User: A phenylalanine with a glycine right after it stands out near the C-terminal end of my target, a CopG family transcriptional regulator from Bacillales, or possibly one domain of it.

The target: MAETEKITINMNVVDLGKVDLLVEQGFYSNRTDFIKTSIRNQLSIHANVVDNIITDKSYVIGVSHYNRESLEKVLEQNKILDIKVVGMLVFADDIDEELAIKTIKSLKVFGVLKATPEIKKVLKQ

The starting minibinder, 94 residues long: SDEEYEKIEKLLKEKGFTKEEIEKIMKKAKELAEKFKKEGPEMAKFFLKAIIAFLEDEPYYESSEKVEKFFEKYMNEIKDFFEEIKEIIEKKNQ

What makes a binder better here?

Model: Those are the target's F110 and G111. Every structure and outcome here is a prediction, with no measurement behind it. The starting design cannot be placed on the target with confidence, and each variant is compared with the best design so far.

User: What does F82M do, in the binder's fourth helix?

Model: It leaves predicted binding about the same. A flexible methionine replaces an aromatic ring, but the placement stays uncertain, so the starting design is kept.

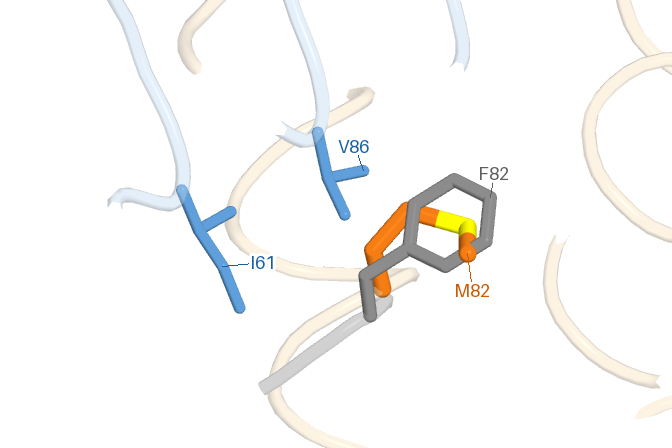
F82M near target I61 and V86, with the old side chain in gray, the new one in orange and target residues in blue. Only one of the repeated predictions is pictured each time, with dashes for its possible hydrogen bonds; a bond that most other predictions lack is treated as absent in the text.

User: And E58P, in a binder loop?

Model: That is predicted to impair binding. Proline removes a charge and restricts the backbone, but with neither version reliably docked, the cause is unclear.

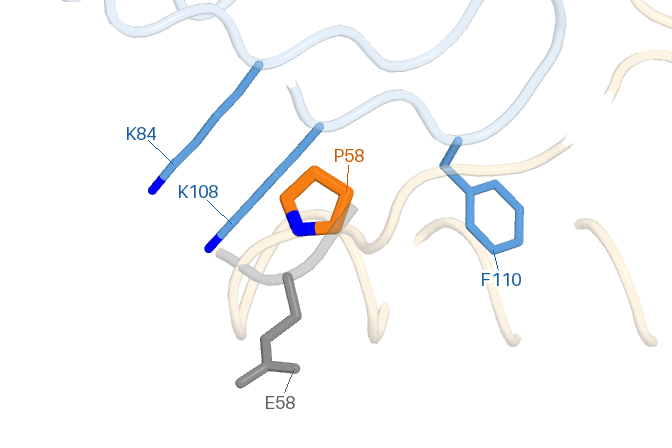
E58P with target K84, K108 and F110, the old binder laid onto the new pose.

User: What about F82I?

Model: This variant is a poorer predicted binder. Branched isoleucine may suit the helix less than phenylalanine or methionine, though there are still no trustworthy contacts to compare.

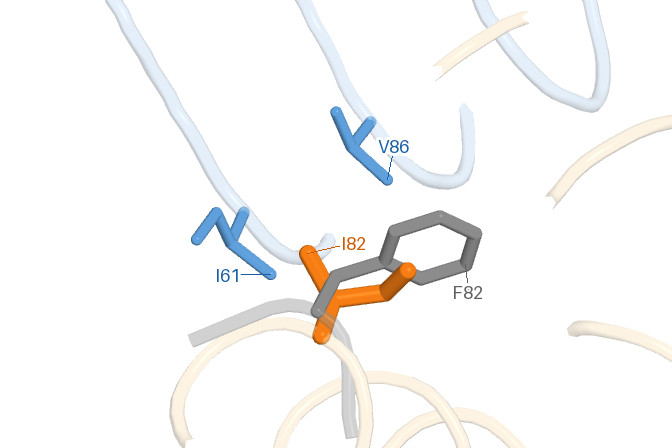
F82I beside target I61 and V86.

User: How does I51T fare, in the third helix?

Model: It is predicted to improve binding greatly and becomes the best design so far. The binder now docks confidently, yet T51 makes no consistent contact with the target. The smaller, more polar side chain may act indirectly, through how the binder's helices sit together.

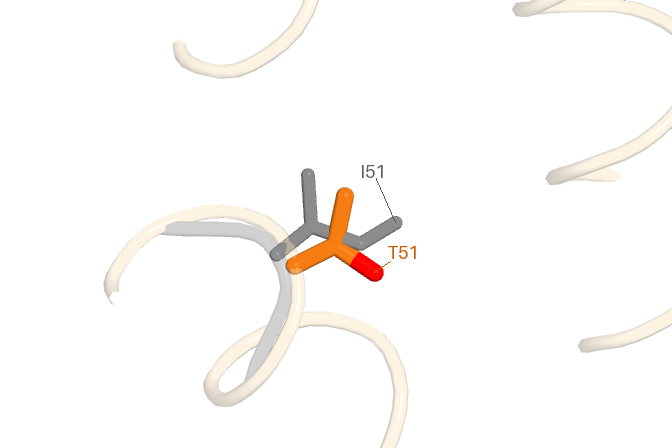
I51T, with no target residue close enough to draw.

User: And E65P, early in the fourth helix?

Model: The variant is a better predicted binder, so P65 is carried forward with T51. Neither side chain holds a contact with the target. Proline often suits the first turn of a helix and may steady this one.

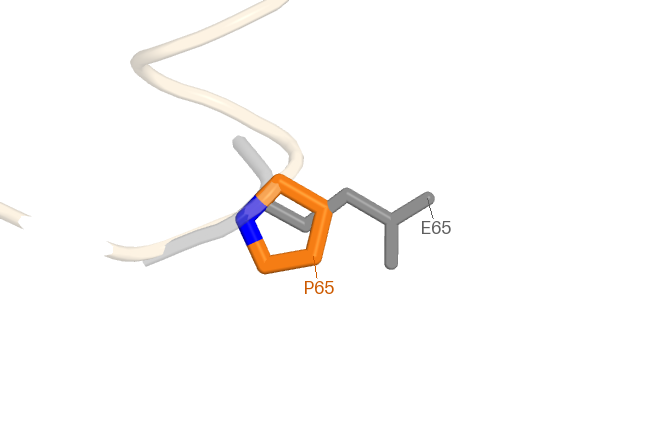
E65P, with no target residue within drawing range.

User: What happens with M75D, further along that helix?

Model: Predicted binding is badly impaired. M75 rests against target G62 and G87, while the aspartate variant has no dependable placement. Glycines leave room for a long nonpolar side chain, and a short, charged one probably covers them poorly and is costly to bury.

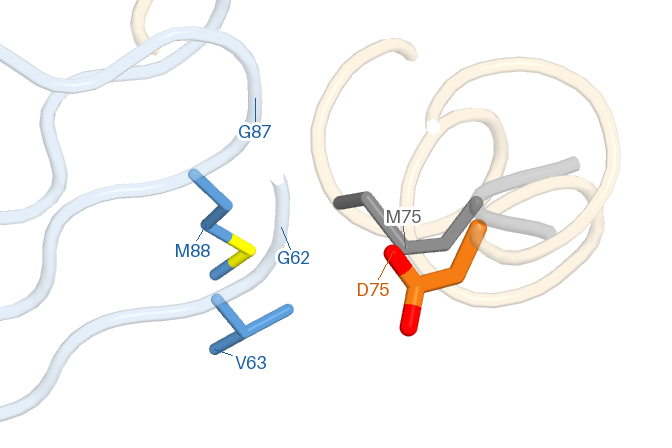
M75D with target G62, V63, G87 and M88.

User: What about E62K, in the binder's strand?

Model: It gives a much poorer predicted binder. E62 forms backbone hydrogen bonds with target G111 and L113, and with lysine the docking becomes uncertain. Lysine has the same backbone groups, so the contacts alone don't explain this. A positive charge may be unwelcome at a lysine-rich site.

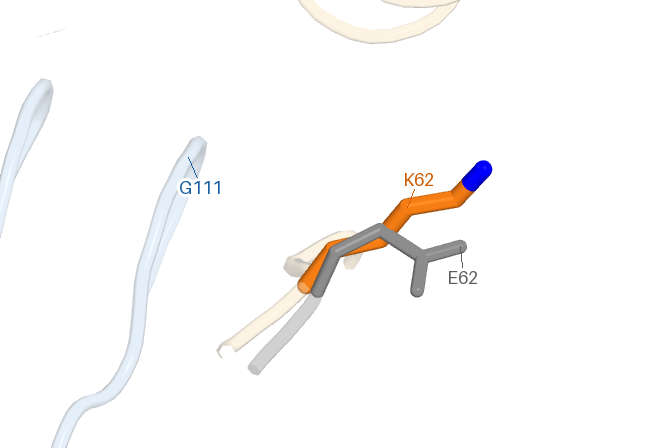
E62K near target G111, the variant laid onto the earlier design's pose.

User: And E62V?

Model: This too is predicted to impair binding severely, and the docking is again unreliable. Valine generally favors strands and is uncharged, so neither strand preference nor charge repulsion accounts for it. The position may need a polar side chain that isn't positive.

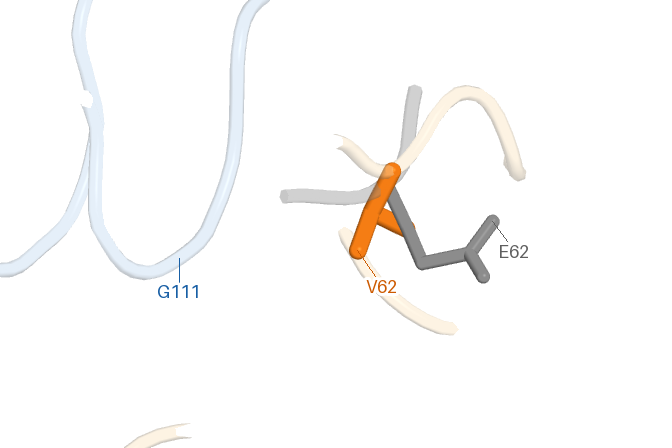
E62V near target G111, overlaid on the earlier design's pose.

User: What does D57E do, in the loop before the strand?

Model: It makes a far poorer predicted binder. D57 forms salt bridges with target K84 and K108 and lies against K108, whereas the E57 variant finds no clear position. The charge is unchanged, so the extra methylene may simply not fit this loop's geometry.

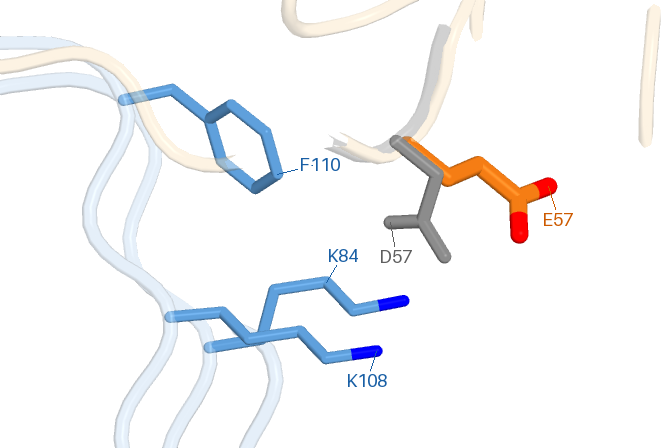
D57E with target K84, K108 and F110.

User: How about A53Q, in the third helix?

Model: The mutation is predicted to impair binding sharply. A53 sits against the ring of target F110, and with glutamine the complex is no longer confidently modelled. A longer, polar side chain probably crowds the ring.

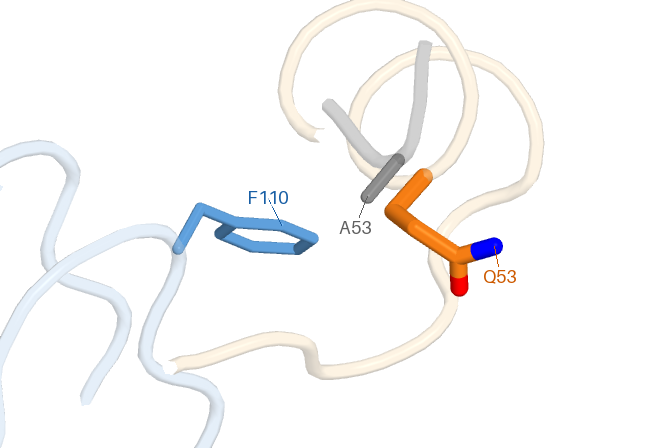
A53Q beside target F110.

User: And Y61Q, in the strand?

Model: The result is a much poorer predicted binder. Y61 lies across target V109, G111, V112 and L113, while Q61 leaves the placement in doubt. That largely nonpolar patch seems to need the broad face of a ring, which glutamine lacks.

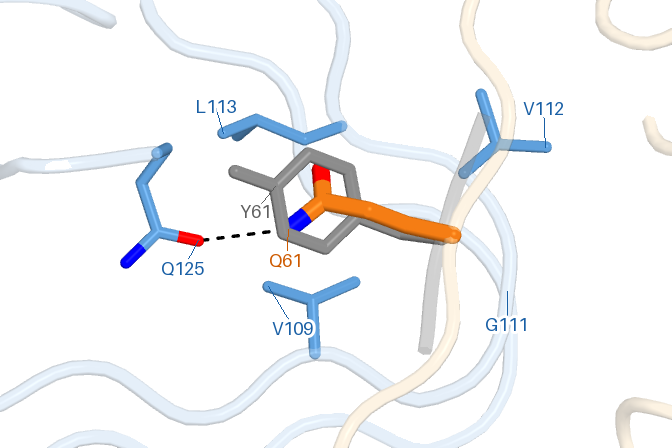
Y61Q with target V109, G111, V112, L113 and Q125.

User: What comes of F71Y, in the fourth helix?

Model: It is predicted to improve binding, and Y71 joins T51 and P65 in the best design so far. Both rings contact target G87, G111 and V112. The added hydroxyl has no identified hydrogen bond to the target, so the contacts leave the gain unexplained.

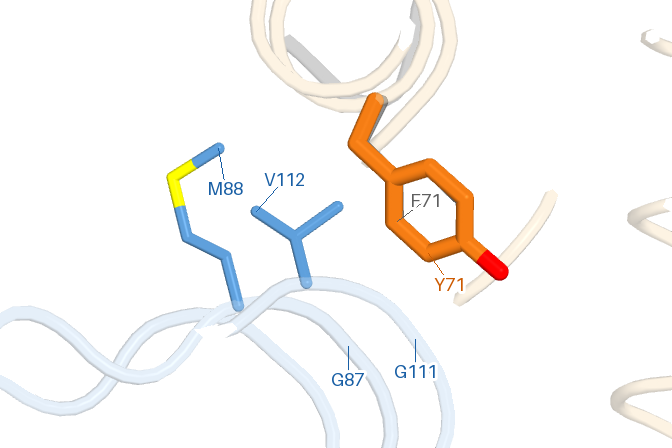
F71Y with target G87, M88, G111 and V112.

User: And V67I, one turn earlier?

Model: That is a poorer predicted binder, so V67 stays. Both side chains only graze target V112. The extra carbon gains no new partner and may be awkward to fit within the binder.

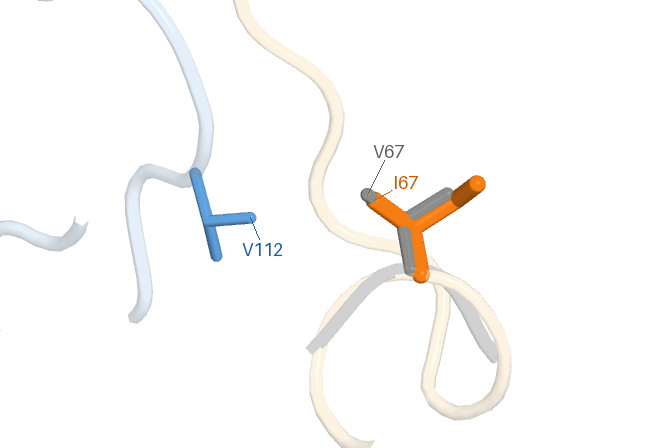
V67I near target V112.

User: What about Y60E, in the strand?

Model: It is predicted to impair binding heavily. The backbone hydrogen bonds to target V109 and G111 survive, but the neighbors shift. Binder A53 loses F110, D57 no longer lies against K108, and S63 loses its hydrogen bond to the L113 backbone, although P59 gains contact with F110. The tyrosine may brace the binder around its strand.

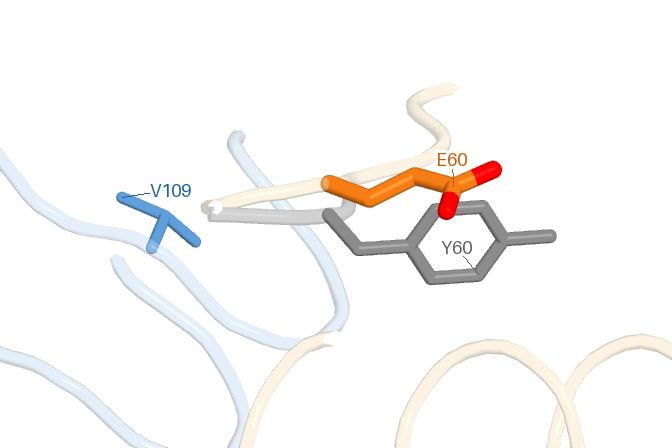
Y60E beside target V109.

User: How does Y71V do?

Model: This variant is a far poorer predicted binder. Valine still touches target G87 and V112 but loses G111. Phenylalanine and tyrosine both reach that glycine, which suggests the space calls for a large, flat side chain.

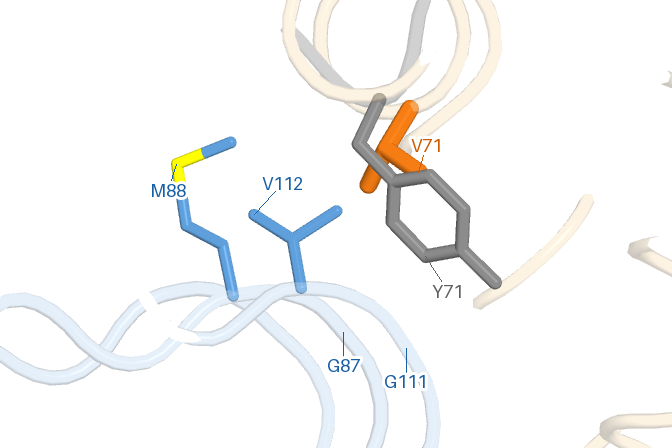
Y71V with target G87, M88, G111 and V112.

User: And A50V, in the third helix?

Model: Predicted binding improves, and V50 is added to the best design so far. Alanine has no regular contact with the target, whereas valine meets F110 and G111, probably filling a small nonpolar gap. Binder D57 stops lying against K108 but keeps its salt bridges.

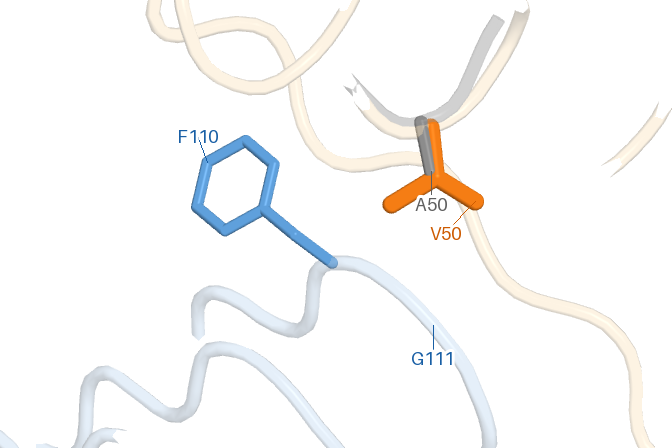
A50V with target F110 and G111.

User: What does V50K do?

Model: It is predicted to impair binding drastically. Valine's fit against target F110 and G111 gives way to an uncertain placement. A space that suits valine is probably too tight and too nonpolar for a long, charged lysine.

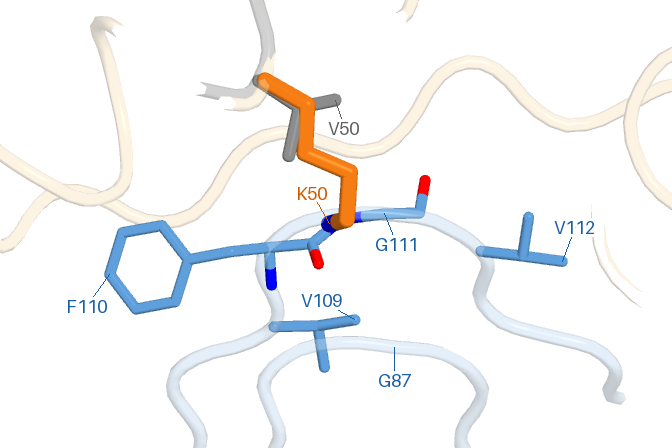
V50K with target G87, V109, F110, G111 and V112, the variant laid onto the earlier design's pose.

User: And D57I, back in the loop?

Model: It yields a poorer predicted binder, so D57 stays. The salt bridges to target K84 and K108 vanish, and isoleucine only brushes F110. Elsewhere, binder F46 gains V112 and both E68 and M75 gain M88, while A53 loses F110 and F82 loses I61. Together with D57E, this suggests that aspartate's charge and short length both matter.

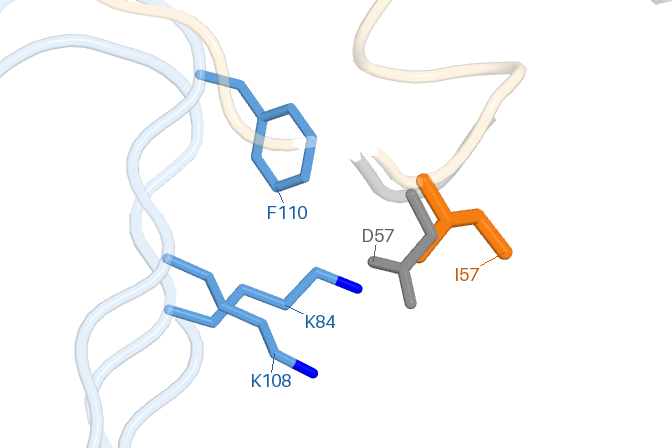
D57I with target K84, K108 and F110.

User: What about E62T, in the strand?

Model: Predicted binding is essentially unchanged, and E62 is kept. The backbone hydrogen bonds to target G111 and L113 remain. Binder Y61 trades V112 for Q125, S63 hydrogen-bonds to K120 instead of resting against it, and E68 gains M88. A negative charge thus looks optional here. Threonine is shaped much like valine, so its polar hydroxyl may be what makes it tolerable.

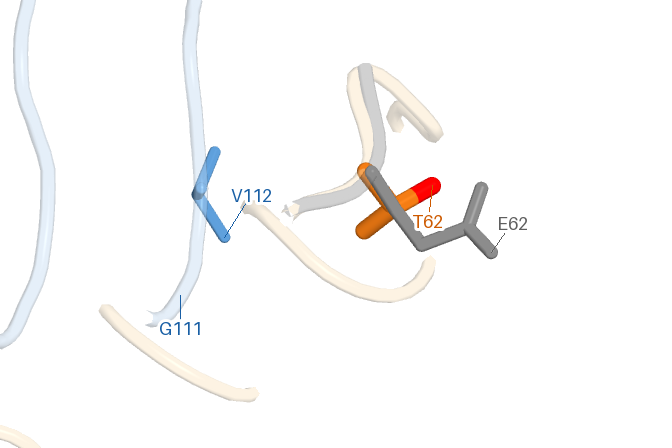
E62T with target G111 and V112.

User: Which design comes out best overall?

Model: The one carrying A50V+I51T+E65P+F71Y. It is a far better predicted binder than the start, with a confidently modelled interface.

Its sequence: SDEEYEKIEKLLKEKGFTKEEIEKIMKKAKELAEKFKKEGPEMAKFFLKVTIAFLEDEPYYESSPKVEKFYEKYMNEIKDFFEEIKEIIEKKNQ

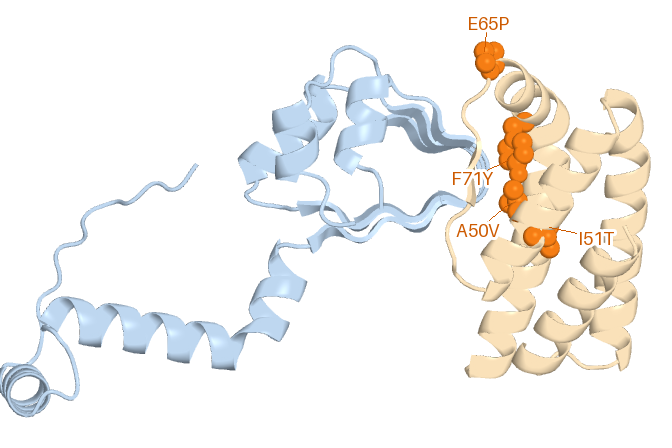
The final complex, with the target in pale blue, the binder in pale orange and side chains that differ from the start as orange spheres.

User: So what does this target want from a binder?

Model: The predictions favor a short strand paired with the target's backbone, with binder Y60 and E62 hydrogen-bonding to V109, G111 and L113. Side chains matter there too: tyrosine over glutamate at 60, an aromatic ring at 61, and glutamate or threonine at 62.

Around target F110 and G111, they favor compact nonpolar residues, valine at binder position 50 and alanine at 53, flanked by F46 and F54. Nearby, aspartate at 57 pairs with target K84 and K108.

On the fourth helix, they favor an aromatic at 71, preferably tyrosine, and methionine at 75, both covering target glycines. Binder K79, F82, E83 and K86 extend the interface over target I61, though only 82 is varied, and only before the binder docks clearly. Off the interface, T51 and P65 are preferred, and T51 brings the largest predicted gain among the kept mutations.

The predictions argue against the charged replacements tried at 50 and 75, glutamine at 53, losing the rings at 60, 61 or 71, and lysine or valine at 62. Even conservative changes such as D57E and V67I are predicted to impair binding.